# Designing a minibinder against a DUF5658 domain-containing protein

The target is a DUF5658 domain-containing protein, and the sequence used here may cover just one domain of it. The binding site is a helical surface, rich in leucine and phenylalanine, with some small polar side chains and a few charged ones.

Target sequence: MDSKKRPKSLEFALTSSLADLFTTAFYMHRHEDAIWREGNRLARELVTKFGIEKGLVLEYLTFYLPSILSAYLLSKFVDRHVSKLLGKESTYCETGVMGFIGLSCLLEGAYNWFRGYELSNSNPLFSLPLMVPYLFVTFYPVYTLYKLWKGDEE

The starting design is an 89-residue minibinder: MKEFKEFIQNSGFSEEAKKKIIAIGYDLYKAYLQIKLAINNYNIGLMKILVEEAKEAGDKAGEEIFEALLEAFQMSKDVVQEAYDELVA

Predicted complex (target, then binder):
Amino acid sequence: MDSKKRPKSLEFALTSSLADLFTTAFYMHRHEDAIWREGNRLARELVTKFGIEKGLVLEYLTFYLPSILSAYLLSKFVDRHVSKLLGKESTYCETGVMGFIGLSCLLEGAYNWFRGYELSNSNPLFSLPLMVPYLFVTFYPVYTLYKLWKGDEE
Amino acid sequence: MKEFKEFIQNSGFSEEAKKKIIAIGYDLYKAYLQIKLAINNYNIGLMKILVEEAKEAGDKAGEEIFEALLEAFQMSKDVVQEAYDELVA
């Protein structure tokens, strides 16, 4: 990222993580023991105390958002040193780390979507309403990924 | 961190590269956890202030929201602190 505007790499990671949040909530609502399959102690404690929606939002705001921001800041620090070595501005670490996080979240989101669909296949009419939210939440991250790729060419 | 070390040790890198990659990974992960702890400590302090301001203003909805965030940040900090303590033990 080389502008004072919104960093496209961070935007991709953040919007992809929101897609993962929605699909996780969807999976938990459709599968009664999904919370106990979740290996994340923080998610289990927050969802148990505050419910699925509030618990997951609290987990996102207090754990995943700080984690993504910490990774972003650290990647920019590393890129500052890479820029000295190359003699030109570098965003390789930032793009790689944010891209990896964003793609991982999109893949987890898609996996949760298809598991939720598969686990509810006896009721295929429910799949149509679930496609709309996933398409909406993934449209913007895919757009930011395109902008990130186009920016690297410029 | 255990999975990262196992992945690198099972890679096709030279033994010298494996040692260097693992050492750099350790330092970066430690710094990552330190940044997360700093963010959590800042947010915990902020939520405590916002809870008190909501109480003084009689804003019951705000008080409830900020107390939930405060508790969630404390729980998140405990998870990160546990990971940090295990790393440096």

The binder meets the target with two helices. Helix 2 lies along the stretch from target Pro66 to Leu74. Helix 3 covers target Leu42, Leu46, Phe50, Leu58, Thr62 and Phe63, and forms salt bridges with Arg41 and Lys49.

All structures and binding effects described here come from computation, not from measurement. Each trial makes one mutation in the working design, the best version so far, and is judged against it.

## Leu28 to Gln

Changing binder Leu28 to Gln, in helix 2, is predicted to weaken binding severely. The leucine packs against target Leu74, whereas the glutamine variant cannot be placed on the target with confidence. A polar amide may be a poor neighbor for that greasy side chain, or the binder may need the leucine for its own fold. Leu28 stays.

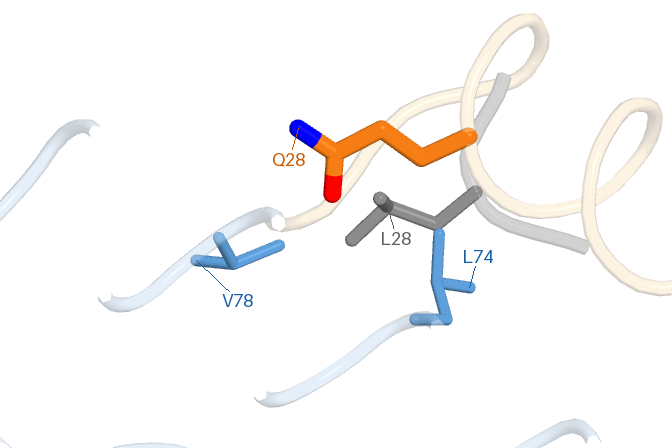
Leu28 to Gln, overlaid on the earlier design's pose near target Leu74 and Val78, with the old side chain in gray, the new one in orange and target residues in blue. Here and below, any dashes link polar atoms that lie close in one sampled model; some don't hold up in repeat predictions, and the text doesn't count them.

## Ala31 to Leu

One turn along helix 2, Ala31 to Leu leaves predicted affinity essentially unchanged. Alanine only grazes target Leu74, and the longer leucine reaches far enough to pack against it. The hydrophobic pairing looks sensible but brings no clear benefit, so the working design keeps alanine.

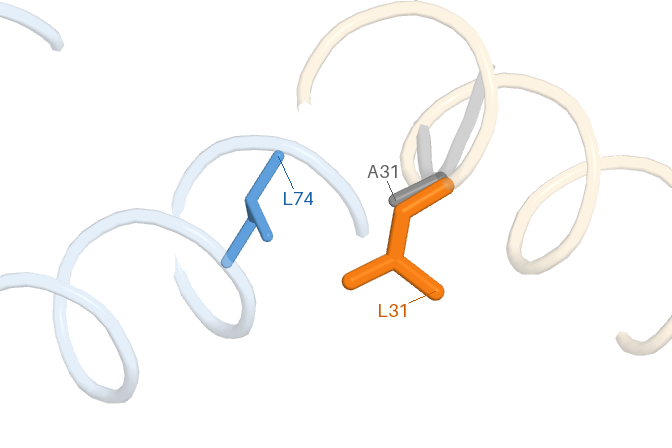
Ala31 to Leu beside target Leu74.

## Lys36 to Pro

With Lys36 changed to Pro, the binder is predicted to bind far worse. The lysine, in helix 2, rests against target Ser67 and hydrogen-bonds to it, while the proline variant yields no reliable model of the complex. Proline cannot make that side-chain bond and also lacks the backbone NH that a helix relies on, so it probably distorts helix 2. The mutation is dropped.

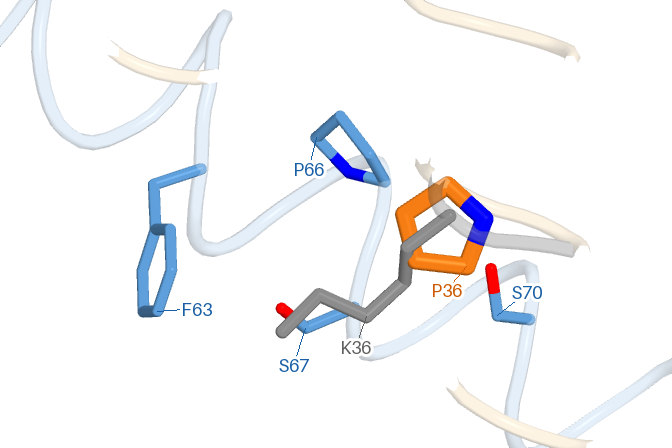
Lys36 to Pro, overlaid on the earlier pose, with target Phe63, Pro66, Ser67 and Ser70.

## Glu82 to Asp

Shortening Glu82 to Asp, in helix 3, makes no real difference to predicted binding. Both acids form a salt bridge with target Arg41, whose long, flexible side chain can presumably meet either one. Glu82 is retained.

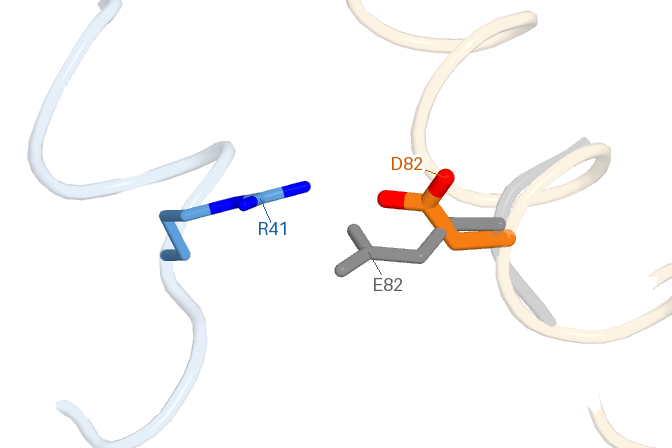
Glu82 to Asp next to target Arg41.

## Lys36 to His

Replacing Lys36 with His is predicted to strengthen binding. Where lysine engages only target Ser67, histidine packs against Phe63, Pro66 and Ser67, and its backbone hydrogen-bonds to Ser70. A compact, polar ring seems well suited to a patch that mixes hydrophobic rings with serine hydroxyls. His36 enters the working design.

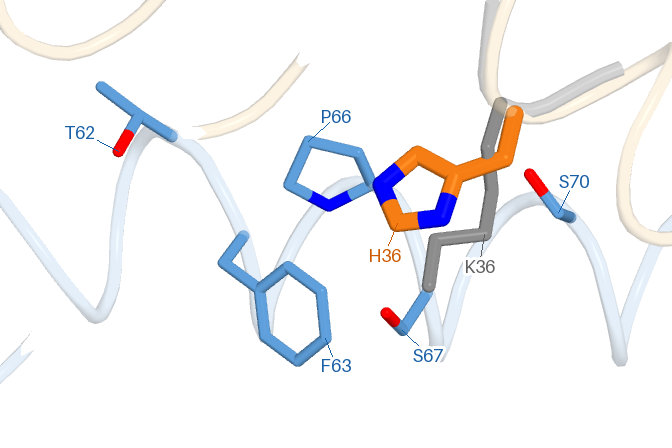
Lys36 to His among target Thr62, Phe63, Pro66, Ser67 and Ser70.

## Ala72 to Ser

In helix 3, Ala72 to Ser has little effect on predicted affinity. Alanine nestles against target Leu46, Leu58 and Thr62. Serine holds on to Leu58 and Thr62 but loses Leu46. It is probably small enough to fit despite its hydroxyl, but with nothing gained, alanine remains.

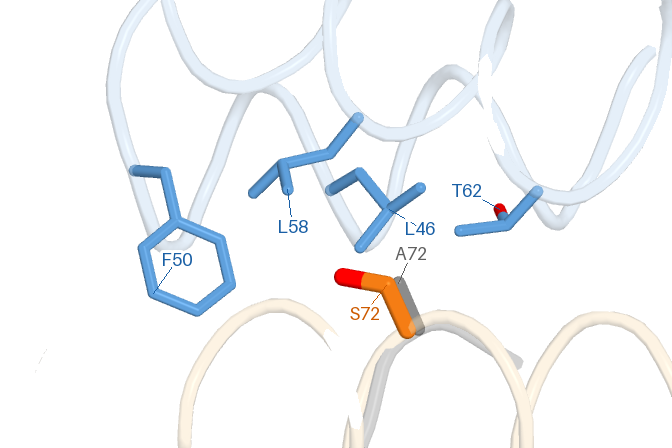
Ala72 to Ser with target Leu46, Phe50, Leu58 and Thr62.

## Val79 to Met

The Val79 to Met variant is predicted to bind about as well as the working design. Valine, in helix 3, only brushes target Arg41, Leu42 and Phe63, while the longer methionine settles against Leu42 and Phe63. As at position 31, extra hydrophobic contact does not translate into a better result. Val79 is kept.

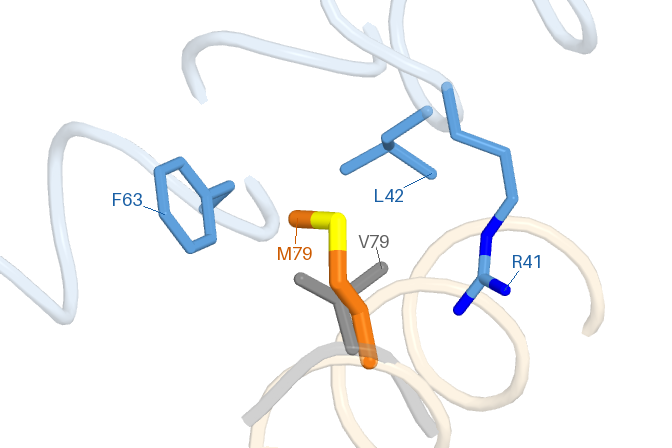
Val79 to Met near target Arg41, Leu42 and Phe63.

## His36 to Leu

Predicted affinity decreases when His36 becomes Leu. Histidine's packing on target Phe63, Pro66 and Ser67 and its backbone hydrogen bond to Ser70 give way to glancing contact with Pro66, Ser67 and Ser70.

The rest of helix 2 adjusts too. Binder Leu28 moves from target Leu74 to Val78, and binder Ile35 loses Ser70. Binder Tyr32 picks up Leu74 and switches its hydrogen bond from the side chain of Ser67 to that residue's backbone. A branched, wholly nonpolar side chain appears to sit less well on this partly polar patch, and His36 stays.

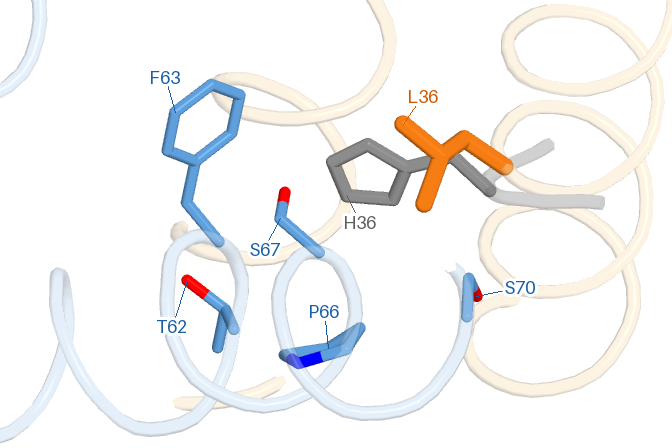
His36 to Leu with target Thr62, Phe63, Pro66, Ser67 and Ser70.

## Ser76 to Asp

Mutating Ser76 to Asp, in helix 3, is predicted to weaken binding sharply. Serine lies against target Thr62 and hydrogen-bonds to its backbone, but with aspartate no dependable pose emerges. A charged aspartate cannot donate a hydrogen bond as a hydroxyl can, and it would be costly to bury near target Leu42 and Phe63. Either could explain the loss, and serine is retained.

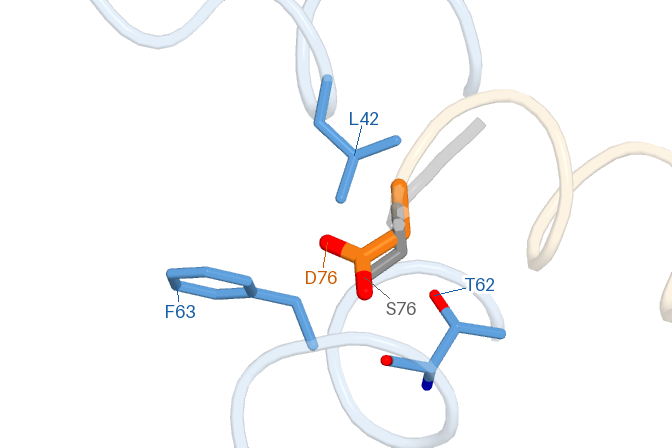
Ser76 to Asp, overlaid on the earlier pose, with target Leu42, Thr62 and Phe63.

## Asn40 to Leu

Predicted affinity increases with Asn40 to Leu, in helix 2. Asparagine makes only faint contact with target Thr62 and Pro66, whereas leucine packs on Pro66, whose hydrocarbon ring is a natural partner for a nonpolar side chain.

Other contacts shift with it. Binder His36 gains a hydrogen bond to the backbone of target Phe63, binder Ile39 reaches Ser70, and binder Ser76 adds a hydrogen bond to the Thr62 side chain. Meanwhile binder Leu28 loses Leu74 and binder Ala72 loses Leu46. The benefit may come from this resettling as well as from the leucine's own contact. Leu40 joins His36 in the working design.

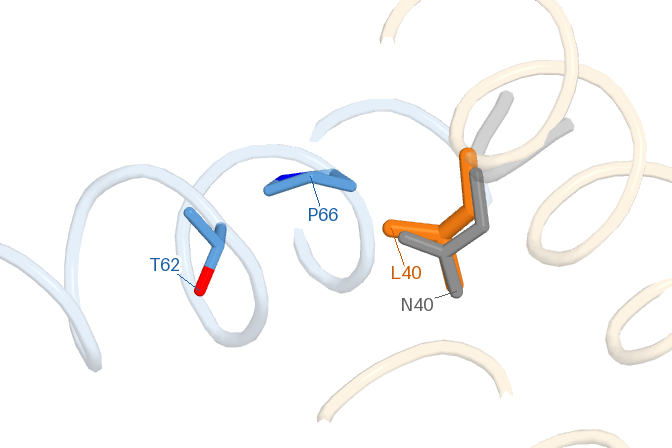
Asn40 to Leu beside target Thr62 and Pro66.

## Ala72 to Gln

Swapping Ala72 for Gln causes a large drop in predicted affinity. Alanine now sits against target Leu58 and Thr62, and the glutamine variant has no trustworthy bound structure. Since polar serine is tolerated here, size is the likelier problem: a long side chain may keep helix 3 from lying close to the target. Ala72 stays.

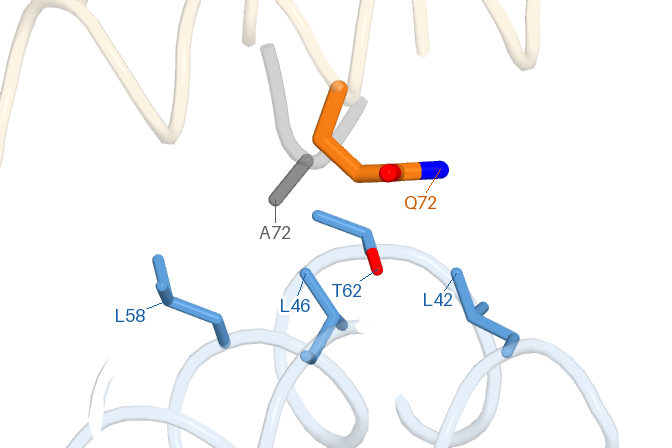
Ala72 to Gln with target Leu42, Leu46, Leu58 and Thr62.

## Val80 to Tyr

A binder carrying Val80 to Tyr, in helix 3, is predicted to bind much worse. Valine packs against target Phe63, but with tyrosine the complex can no longer be modelled confidently. Aromatic rings often pair well, yet there may simply be no room for one here. The working design keeps valine.

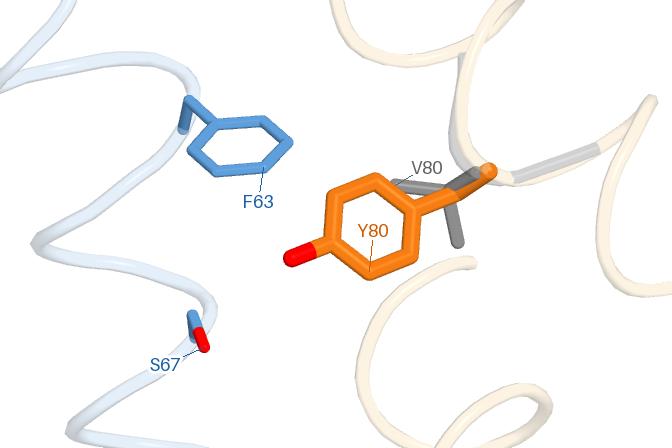
Val80 to Tyr near target Phe63 and Ser67.

## Ile39 to Leu

Predicted binding holds steady when Ile39, in helix 2, becomes Leu. Both side chains pack on target Pro66 and Ser70, and in the variant binder Leu28 regains its contact with Leu74. The two isomers offer similar hydrophobic bulk, and their different branching seems to matter little. Ile39 remains.

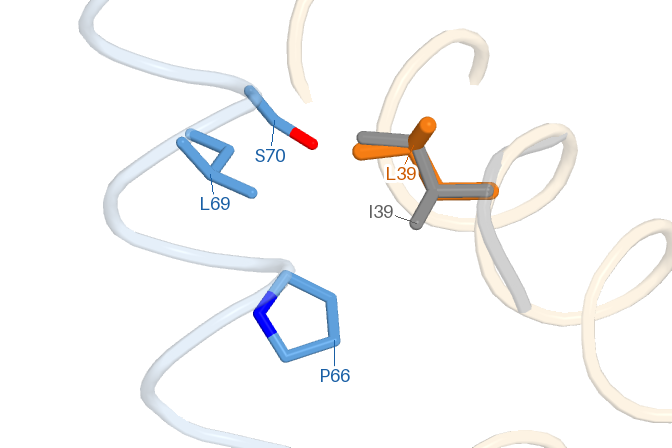
Ile39 to Leu with target Pro66, Leu69 and Ser70.

## His36 to Asn

Exchanging His36 for Asn leaves predicted affinity about where it is. Asparagine gives up histidine's packing and hydrogen bond with target Phe63. It packs on Pro66 and Ser70, hydrogen-bonds to Ser67 and preserves the backbone hydrogen bond to Ser70. Binder Leu28 again touches target Leu74.

So the ring is not essential, at least with Leu40 present. Histidine and asparagine are both compact and polar, which may be what sets them apart from long lysine, nonpolar leucine and helix-breaking proline. With no clear gain, His36 is kept.

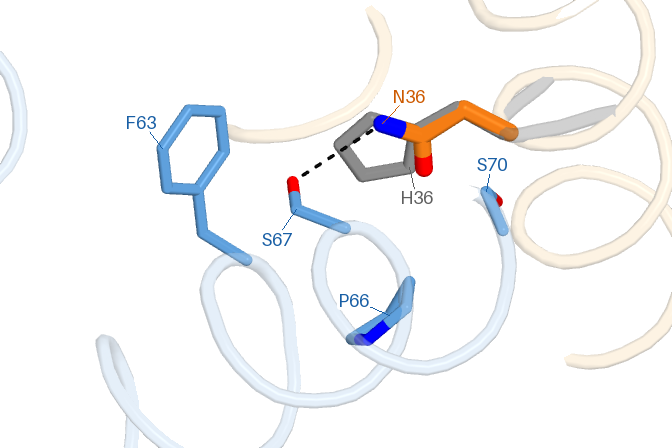
His36 to Asn among target Phe63, Pro66, Ser67 and Ser70.

## Glu71 to Gln

Glu71 to Gln, in helix 3, is predicted to be roughly neutral for binding. Glutamate lies against target Lys49 and forms a salt bridge with it, which glutamine replaces with a hydrogen bond. The contact between binder Leu28 and target Leu74 returns here too. An uncharged polar partner appears sufficient for Lys49, but the working design stays with Glu71.

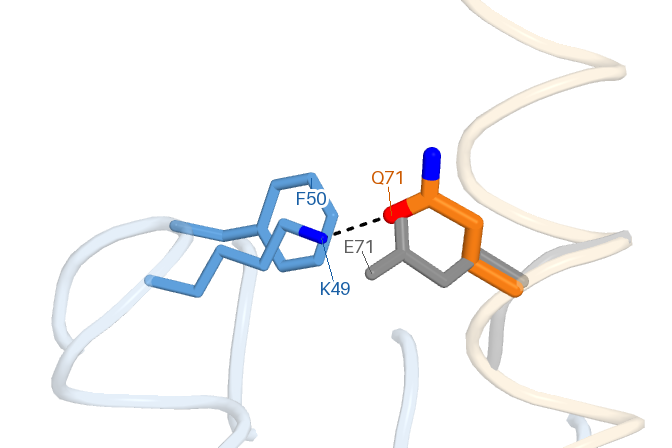
Glu71 to Gln beside target Lys49 and Phe50.

## Val79 to Asp

Turning Val79 into Asp produces no appreciable change in predicted affinity. Valine packs on target Phe63 in the working design, while aspartate forms a salt bridge with Arg41 instead, and binder Leu28 once more meets Leu74. Valine, methionine and aspartate all fare alike, which suggests a forgiving position between hydrophobic and charged surface. The mutation is not carried forward.

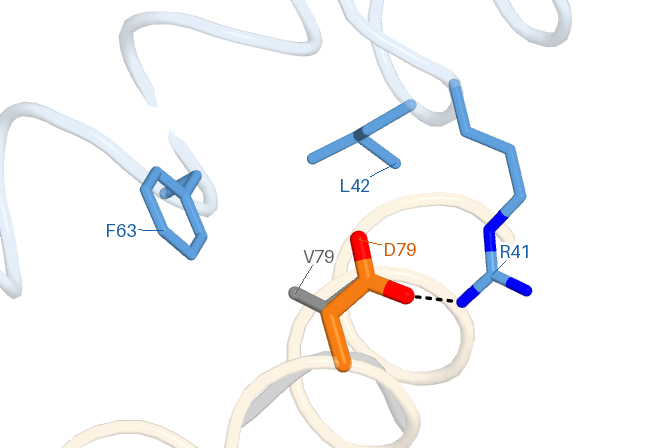
Val79 to Asp with target Arg41, Leu42 and Phe63.

## Ser76 to His

Substituting His for Ser76 is predicted to weaken binding drastically. Serine now hydrogen-bonds to both the backbone and the side chain of target Thr62 and packs against Thr62 and Phe63. The histidine variant finds no convincing pose. Histidine can donate a hydrogen bond and is usually uncharged, yet it fares as badly as aspartate, which points to a tight space suited to a small hydroxyl. Ser76 stays.

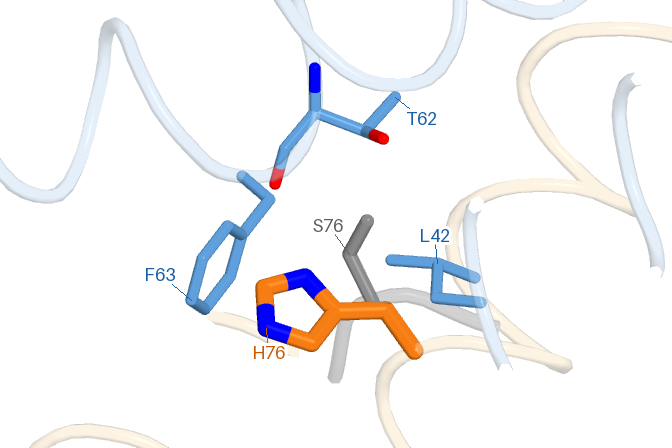
Ser76 to His, overlaid on the earlier pose, with target Leu42, Thr62 and Phe63.

## The final design

The best design carries Lys36 to His and Asn40 to Leu, a turn apart on helix 2 and both touching target Pro66. It is predicted to bind far better than the starting design, and its interface is modelled with confidence.

Final sequence: MKEFKEFIQNSGFSEEAKKKIIAIGYDLYKAYLQIHLAILNYNIGLMKILVEEAKEAGDKAGEEIFEALLEAFQMSKDVVQEAYDELVA

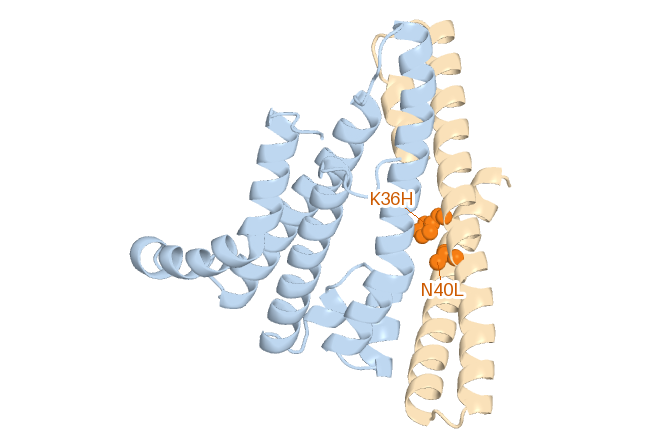
The final complex, with the target in pale blue, the binder in pale orange and the side chains that differ from the start as orange spheres.

## What this target wants from a binder

On helix 2, the predictions favor close coverage of target Phe63, Pro66, Ser67 and Ser70. That means a compact polar residue, His or Asn, at binder position 36, Leu at 40, and Ile or Leu at 39. Binder Tyr32 and Ile35, neither of them varied, extend the modelled interface to target Ala71 and Leu74.

On helix 3, they favor small side chains around target Thr62 and Phe63: Ala or Ser at binder position 72, Ser at 76 and Val at 80. Binder Ala68, Leu69, Phe73 and Met75, also untested, provide the surrounding hydrophobic packing. Positions near the target's charges are more relaxed, accepting Glu or Gln at 71, Glu or Asp at 82, and Val, Met or Asp at 79.

The predictions argue against larger side chains at binder positions 72, 76 and 80, and against proline or leucine at 36. They also disfavor glutamine at 28, even though Leu28's contact with the target comes and goes and is absent from the final model.